The target was the acyl carrier protein from Corynebacterium.

Target sequence: MANDTTGISESAKQKLAAAMGGNAAQTSDAKAPESTEERVVSIVEDATGISREEISPKSSLDEDLSVDSLTLVDIAVRLEEEFNVEIEDEAINKIATVGQLVKLVEMRIS

Starting minibinder sequence: DESSDDDDLEELLKEFRELLQEIRQIYHEEVEEAYAAAAAAEAEEEEEDDEERRRRLKELKRAVRNEWEQKNKGPIEELKQLRREIREKRRKAQ

Modelled complex:
């Protein structure tokens, strides 16, 4: 119940996120159903610390977003939770871009 | 009973998040220190435009991350094992 109300201020969280090597601003305040793409981008933003404005379907996970093996696993689990789907290691390892990731998720949702 | 399966799944997700948080803390401590030291050395050698400096810093951070991953394969494999267990439990709960 009292998850975030007793803790650190928004400013302190932003400083901590920046110290972790990203400019991860928490800009995800949409409550309404978002498109699959927007939900996937939010997860990528949260996992990488890279602003969603710098994330596009053409963004390379490795080259543009610096997604390493740890972050890729994090993203996969977050996607499985968010969409209630299964994403195999083989499938996620073939993904090179955010757009491909979105398509993978869309195929699993159906 | 599905409440029992939900409890197992939720416990695995908690374990995954806790392990991920621990690994990220170690990553932050080790990678950020290595990156900062390397970036300081690079700044001493380069006075290039902002775009080229950003690109080189991204490559540097990627290199530090790759080296860290090689040294930390064990913990990363544990995380992947937990993910596989989560997937199996999710499949059974359906």
């Amino acid at each position: 119940m009292a998850n975030d109300t007793t803790g650190i201020s928004e400013s302190a969280k932003q400083k901590l996120a920046a110290a972790m090597g990203g400019n991860a601003a928490q800009t995800s305040d949409a409550k309404a159903p978002e498109s699959t793409e927007e939900r996937v981008v939010s997860i990528v933003e949260d996992a990488t610390g890279i602003s969603r404005e710098e994330i596009s379907p053409k963004s390379s996970l490795d080259e543009d977003l610096s997604v390493d093996s740890l972050t890729l696993v994090d993203i996969a689990v977050r996607l499985e939770e968010e969409f209630n789907v299964e994403i195999e290691d083989e499938a996620i390892n073939k993904i090179a871009t955010v757009g491909q990731l979105v398509k993978l998720v869309e195929m699993r949702i159906s | 009973d599905e409440s029992s399966d939900d409890d197992d799944l939720e416990e695995l997700l908690k374990e995954f998040r806790e392990l991920l948080q621990e690994i990220r803390q170690i990553y932050h401590e080790e990678v950020e220190e290595a990156y900062a030291a390397a970036a300081a050395a690079e700044a001493e050698e380069e006075e290039e435009d902002d775009e080229e400096r950003r690109r080189r810093l991204k490559e540097l951070k990627r290199a530090v991350r790759n080296e860290w991953e090689q040294k930390n394969k064990g913990p990363i494999e544990e995380l992947k094992q937990l993910r596989r267990e989560i997937r199996e439990k999710r499949r059974k709960a359906q």

All structures and effects described here come from a computational model, and remain plausible but untested predictions.

The first round made the substitution K80->W in the binder's second helix, and it was predicted to boost binding. The lysine had held no steady contact. The tryptophan packed against the target's L72, V73, D89 and I92 and hydrogen-bonded to its S69. A broad ring with a polar NH probably suited this hydrophobic patch and its polar rim. The new design became the parent sequence.

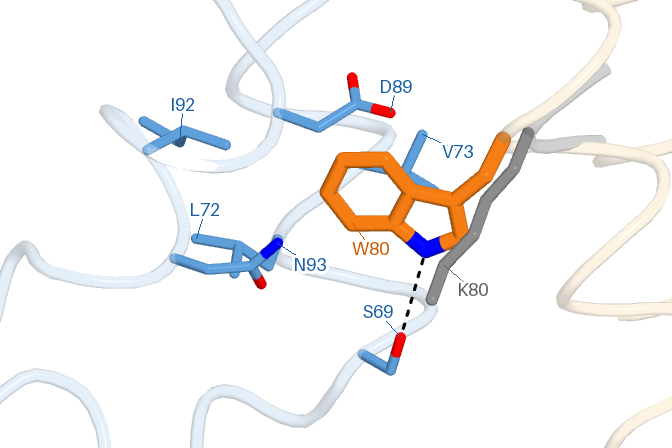
K80->W, with the old side chain in gray, the new one in orange, and target residues S69, L72, V73, D89, I92 and N93 in blue. Only one of the repeated predictions is pictured each time, with dashes for its possible hydrogen bonds; the text goes by what most predictions agree on, which may be fewer bonds.

L13->R, in the first helix, was predicted to be neutral. The leucine had rested against the target's E81, and the arginine formed a salt bridge with it. However, the binder's R17 lost its own bridge to E81, so one charge pair may simply have replaced another. The parent sequence was kept.

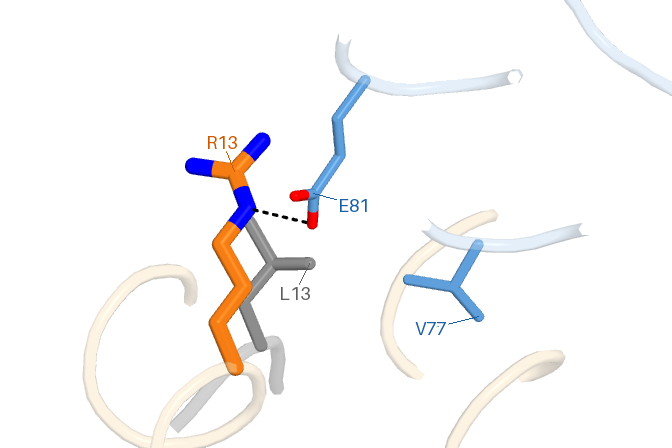
L13->R beside target residues V77 and E81.

With L13->R/E69->D/W80->Y, predicted affinity fell, and the combination was dropped. The binder's R13 again paired with the target's E81, while its D69 kept a hydrogen bond to the target's S69 and no longer sat near the like-charged D68. The tyrosine retained only V73 of the tryptophan's target partners. That loss was a likely cause, although the aspartate could also have contributed.

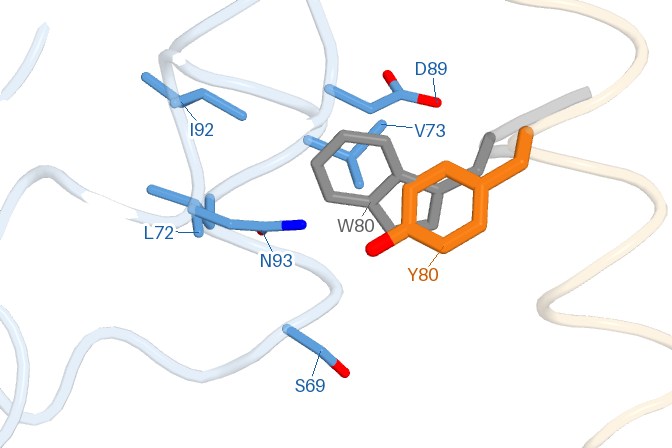
W80->Y with target residues S69, L72, V73, D89, I92 and N93.

K61->Q, in the second helix, left predicted affinity about the same and was not retained. Neither lysine nor glutamine held a steady contact with the target. The binder's nearby R65 lost its contacts with the target's D62 and D68, at no apparent cost.

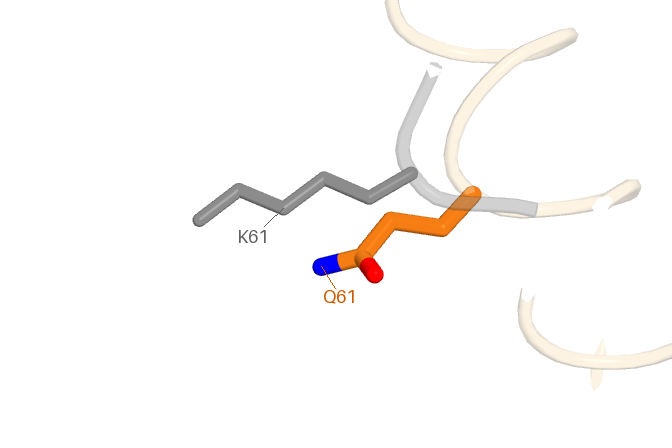
K61->Q, with no target residue close enough to draw.

The next round combined K14->R/R17->F/L20->V in the first helix, and the result was superior by the score. Position 14 stayed out of contact. The binder's F17 traded a salt bridge to the target's E81 for packing on V77 and R78, while the binder's R90 picked up E81. The smaller V20 still touched the target's D74 but released L70, which the binder's I76 now met. Aromatic packing at position 17 may have helped, but no substitution was tested alone. All three were carried forward.

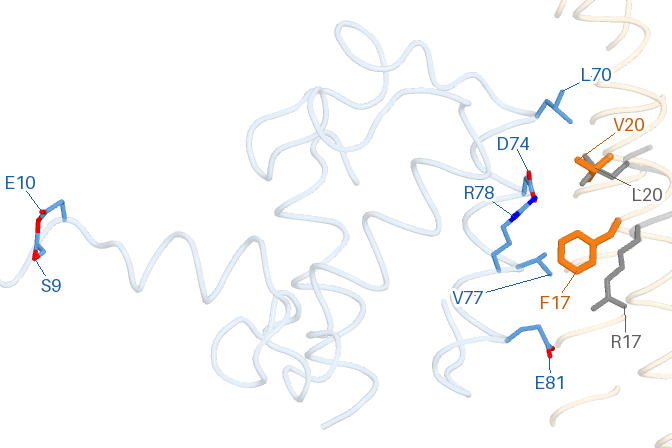
R17->F and L20->V with target residues including L70, D74, V77, R78 and E81.

F16->V was predicted to diminish binding. The phenylalanine, in the first helix, had spanned V73, D74 and V77 along a target helix, whereas the valine reached only V77. Hydrophobic character alone was evidently insufficient, and the site seemed to need the reach of the ring. F16 stayed.

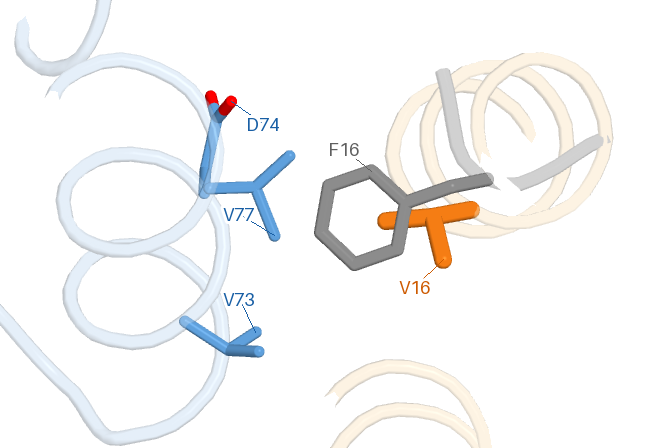
F16->V against target residues V73, D74 and V77.

Predicted affinity rose with R24->K/R83->A, a substitution in each helix. The binder's K24 preserved the salt bridge to the target's D74 and the hydrogen bond to the A47 backbone, and exchanged a hydrogen bond to T71 for packing on L70. The alanine only grazed the target's V73 and V77, giving up the arginine's extensive packing and its bridges to E80 and D89, although the binder's R87 regained a bridge to E80.

These contacts did not readily explain the gain. Removing a long side chain may have eased crowding near the binder's W80, but the two effects were never separated. This design became the parent sequence.

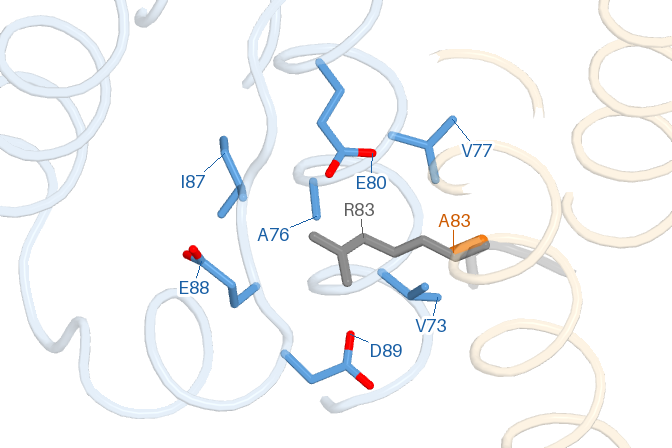
R83->A with target residues including V73, A76, V77, E80 and D89.

R65->V, in the second helix, made no appreciable difference to the score. The arginine had touched and hydrogen-bonded to S66 in a target loop, and the valine had no steady partner. That contact appeared dispensable, but the substitution offered no advantage and was set aside.

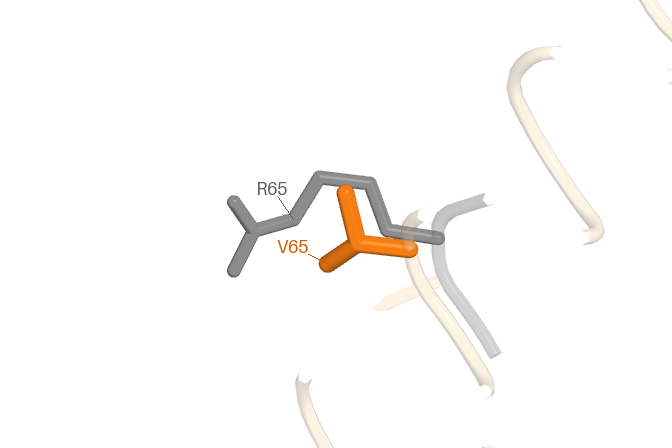
R65->V, with the old binder laid onto the new pose and no target residue near enough to show.

V20->L/R62->S/W80->Y was predicted to be strongly deleterious. The restored leucine touched the target's L70 again, but the serine lost the arginine's salt bridges to the target's D62 and E63. The tyrosine once more held only V73, abandoning S69, L72, D89 and I92. Both designs with Y80 had now fared poorly, which cast suspicion on it without isolating it. The parent sequence stood.

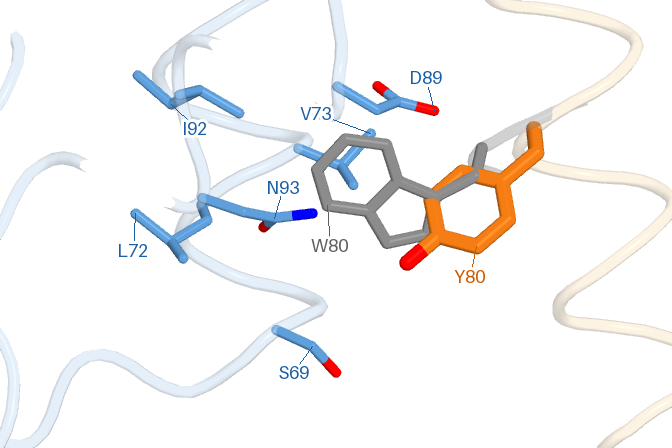
W80->Y amid target residues S69, L72, V73, D89, I92 and N93.

For L79->I, in the second helix, the predicted effect was neutral. The leucine had packed on the target's V73, and the isoleucine met L70 instead, while the binder's I76 lost its contact with L70. Hydrophobic packing seemed to be redistributed with little net gain, and the leucine was kept.

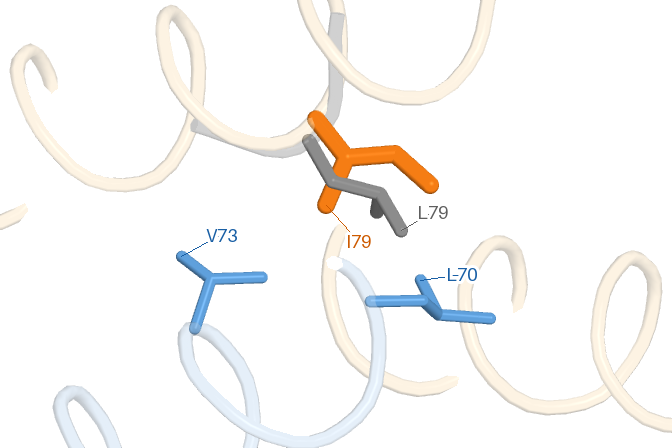
L79->I near target residues L70 and V73, with the old binder laid onto the new pose.

Y27->R, in the first helix, was predicted to boost binding greatly. The tyrosine had only brushed the target's D68. The arginine formed a salt bridge with that aspartate, packed against L70 and hydrogen-bonded to T71. It probably fitted so well because its aliphatic stem could lie along the leucine while its charged tip served the polar neighbors. As a lone substitution it earned the credit, and it entered the parent sequence.

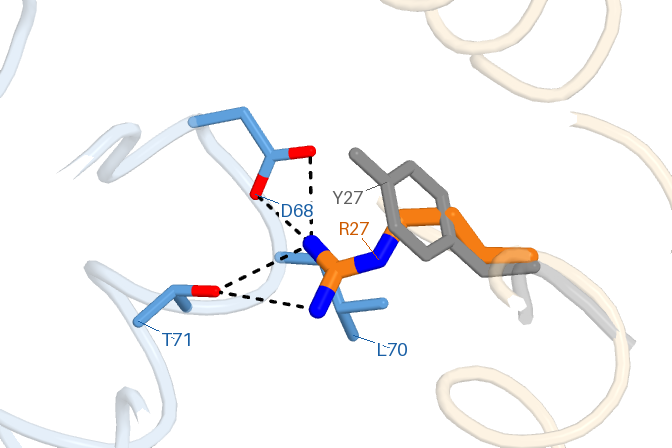
Y27->R with target residues D68, L70 and T71.

Predicted affinity held steady with L79->V. The valine touched the target's L70 as well as V73, but the binder's R27 lost its packing on L70. Together with the isoleucine result, this suggested that several aliphatic side chains served about equally well here. The parent sequence was unchanged.

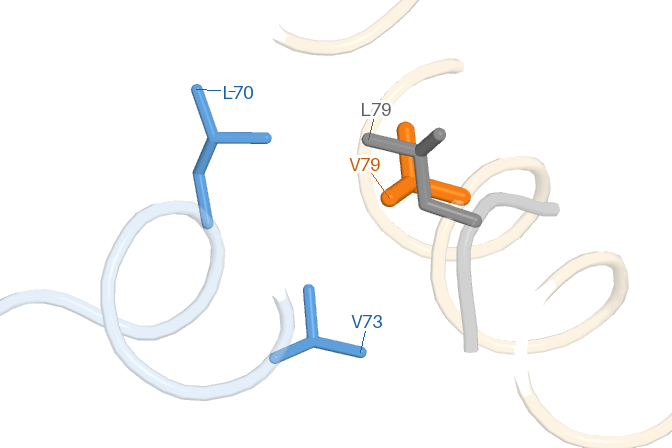
L79->V beside target residues L70 and V73.

V20->H was neither superior nor inferior by the score. The histidine kept the valine's contact with the target's D74, and added packing on L70 and a hydrogen bond to its backbone. Meanwhile the binder's K24 lost its hydrogen bond to the target's A47 and its packing on L70 and D74. The gains and losses may have cancelled, and the valine remained.

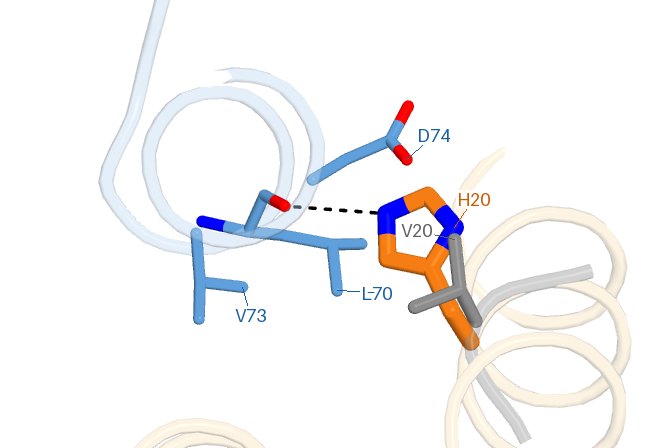
V20->H with target residues L70, V73 and D74, the old binder laid onto the new pose.

The pair R62->S/R65->V was predicted to be deleterious and was discarded. In the parent sequence, the binder's R62 now bridged to the target's D62, and its R65 to the target's D68. The serine made no steady contact, and the valine scarcely reached D68. Removing both positive charges probably left this acidic stretch of the target poorly matched.

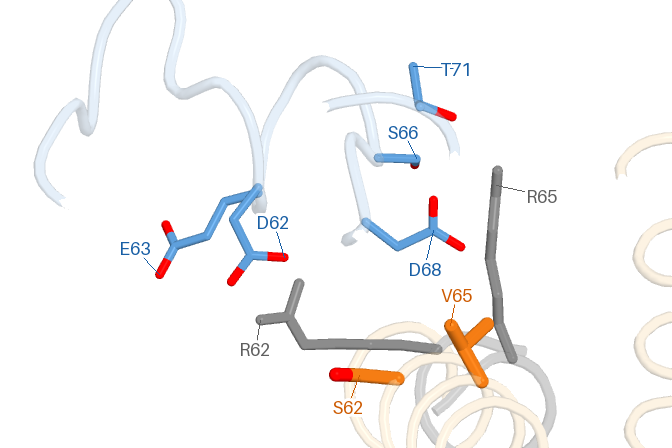
R62->S/R65->V with target residues D62, E63, S66, D68 and T71.

L13->R/I23->L/R65->V produced no clear change in predicted affinity and was not adopted. The binder's R13 bridged to the target's E81 while its R90 lost that bridge, another exchange of partners. Leucine at position 23 packed on the target's L70 as isoleucine had. The valine again gave up the bridge to D68, a loss that seemed tolerable with the binder's R62 and R27 still present.

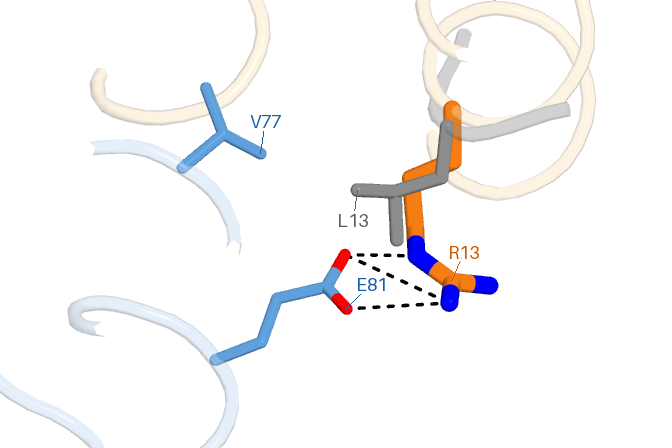
L13->R near target residues V77 and E81.

E47->G, in a binder loop, was predicted to be neutral. Neither residue had a steady contact with the target, so removing the charge and loosening the backbone there apparently mattered little. The glutamate was retained.

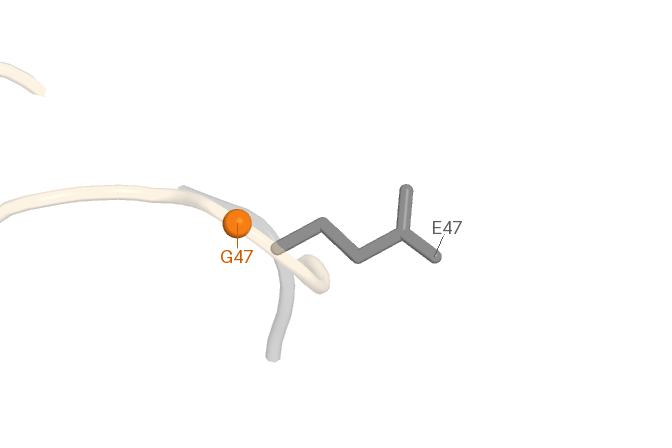
E47->G, with no target residue close enough to draw.

The score was also essentially unmoved by L13->R/R62->S, and the parent sequence stayed. The binder's R13 again took the bridge to the target's E81 from R90, and the serine forfeited the bridge to the target's D62. Although other substitutions complicated the comparison, it appeared that the binder could spare either R62 or R65, but not both.

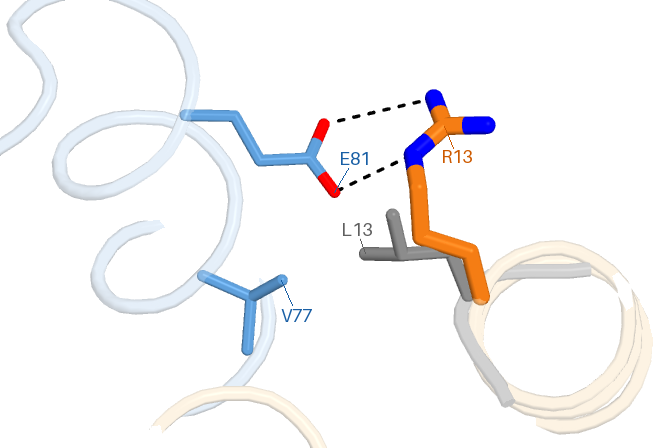
L13->R alongside target residues V77 and E81.

With F17->W/R27->M/W80->K, predicted affinity fell steeply, and the design was rejected. W17 packed on the target's V77 and R78 just as the phenylalanine had. The methionine still touched D68 and L70 but could make neither the salt bridge to D68 nor the hydrogen bond to T71. The lysine touched V73 and D89 but lost S69, L72 and I92. Undoing the gains at positions 27 and 80 probably explained the fall, though their shares were unknown.

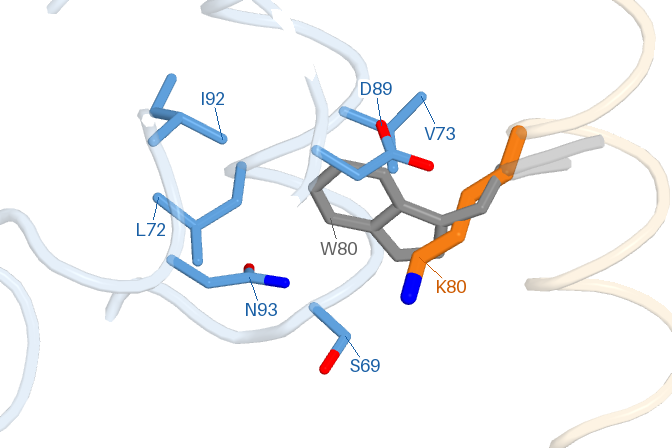
W80->K with target residues S69, L72, V73, D89, I92 and N93.

The best design overall came from the Y27->R round. It carried K14->R/R17->F/L20->V/R24->K/Y27->R/K80->W/R83->A and was far superior to the starting design by the score.

Final sequence: DESSDDDDLEELLREFFELVQEIKQIRHEEVEEAYAAAAAAEAEEEEEDDEERRRRLKELKRAVRNEWEQKNKGPIEELWQLAREIREKRRKAQ

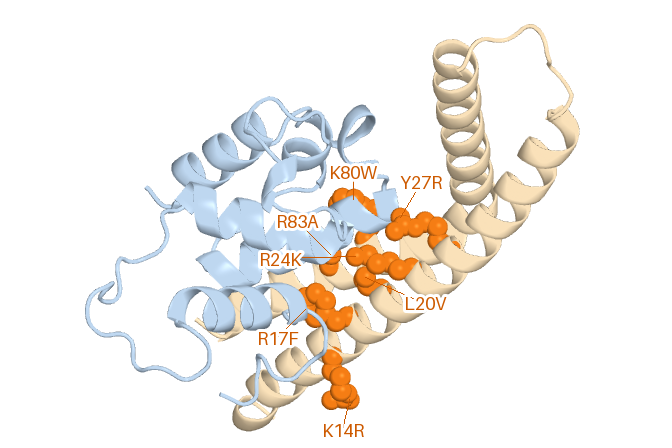
The final complex, with the target in pale blue, the binder in pale orange, and side chains that differ from the start as orange spheres.

The predictions favored a binder that covered the target's hydrophobic patch with large rings and met the surrounding acids with positive charges. The clearest preferences were for tryptophan at binder position 80, over the target's L72, V73 and I92; phenylalanine at 16, over V73 and V77; and arginine at 27, engaging D68, L70 and T71 together. An aromatic residue at 17, lysine at 24 facing the target's D74, and alanine at 83 belonged to favored combinations. Positions 23 and 79 accepted the aliphatic alternatives tried, and 20 accepted valine or histidine. At least one arginine at 62 or 65 was favored, while the binder's R84, R87, R90 and R91 paired with acids from the target's E80 to D89, though these were never varied.

The predictions argued against shrinking F16 or removing both R62 and R65, and every combination that replaced W80 or R27 fared worse. They offered little reward for changing positions outside the interface, or for adding a contact that merely displaced another.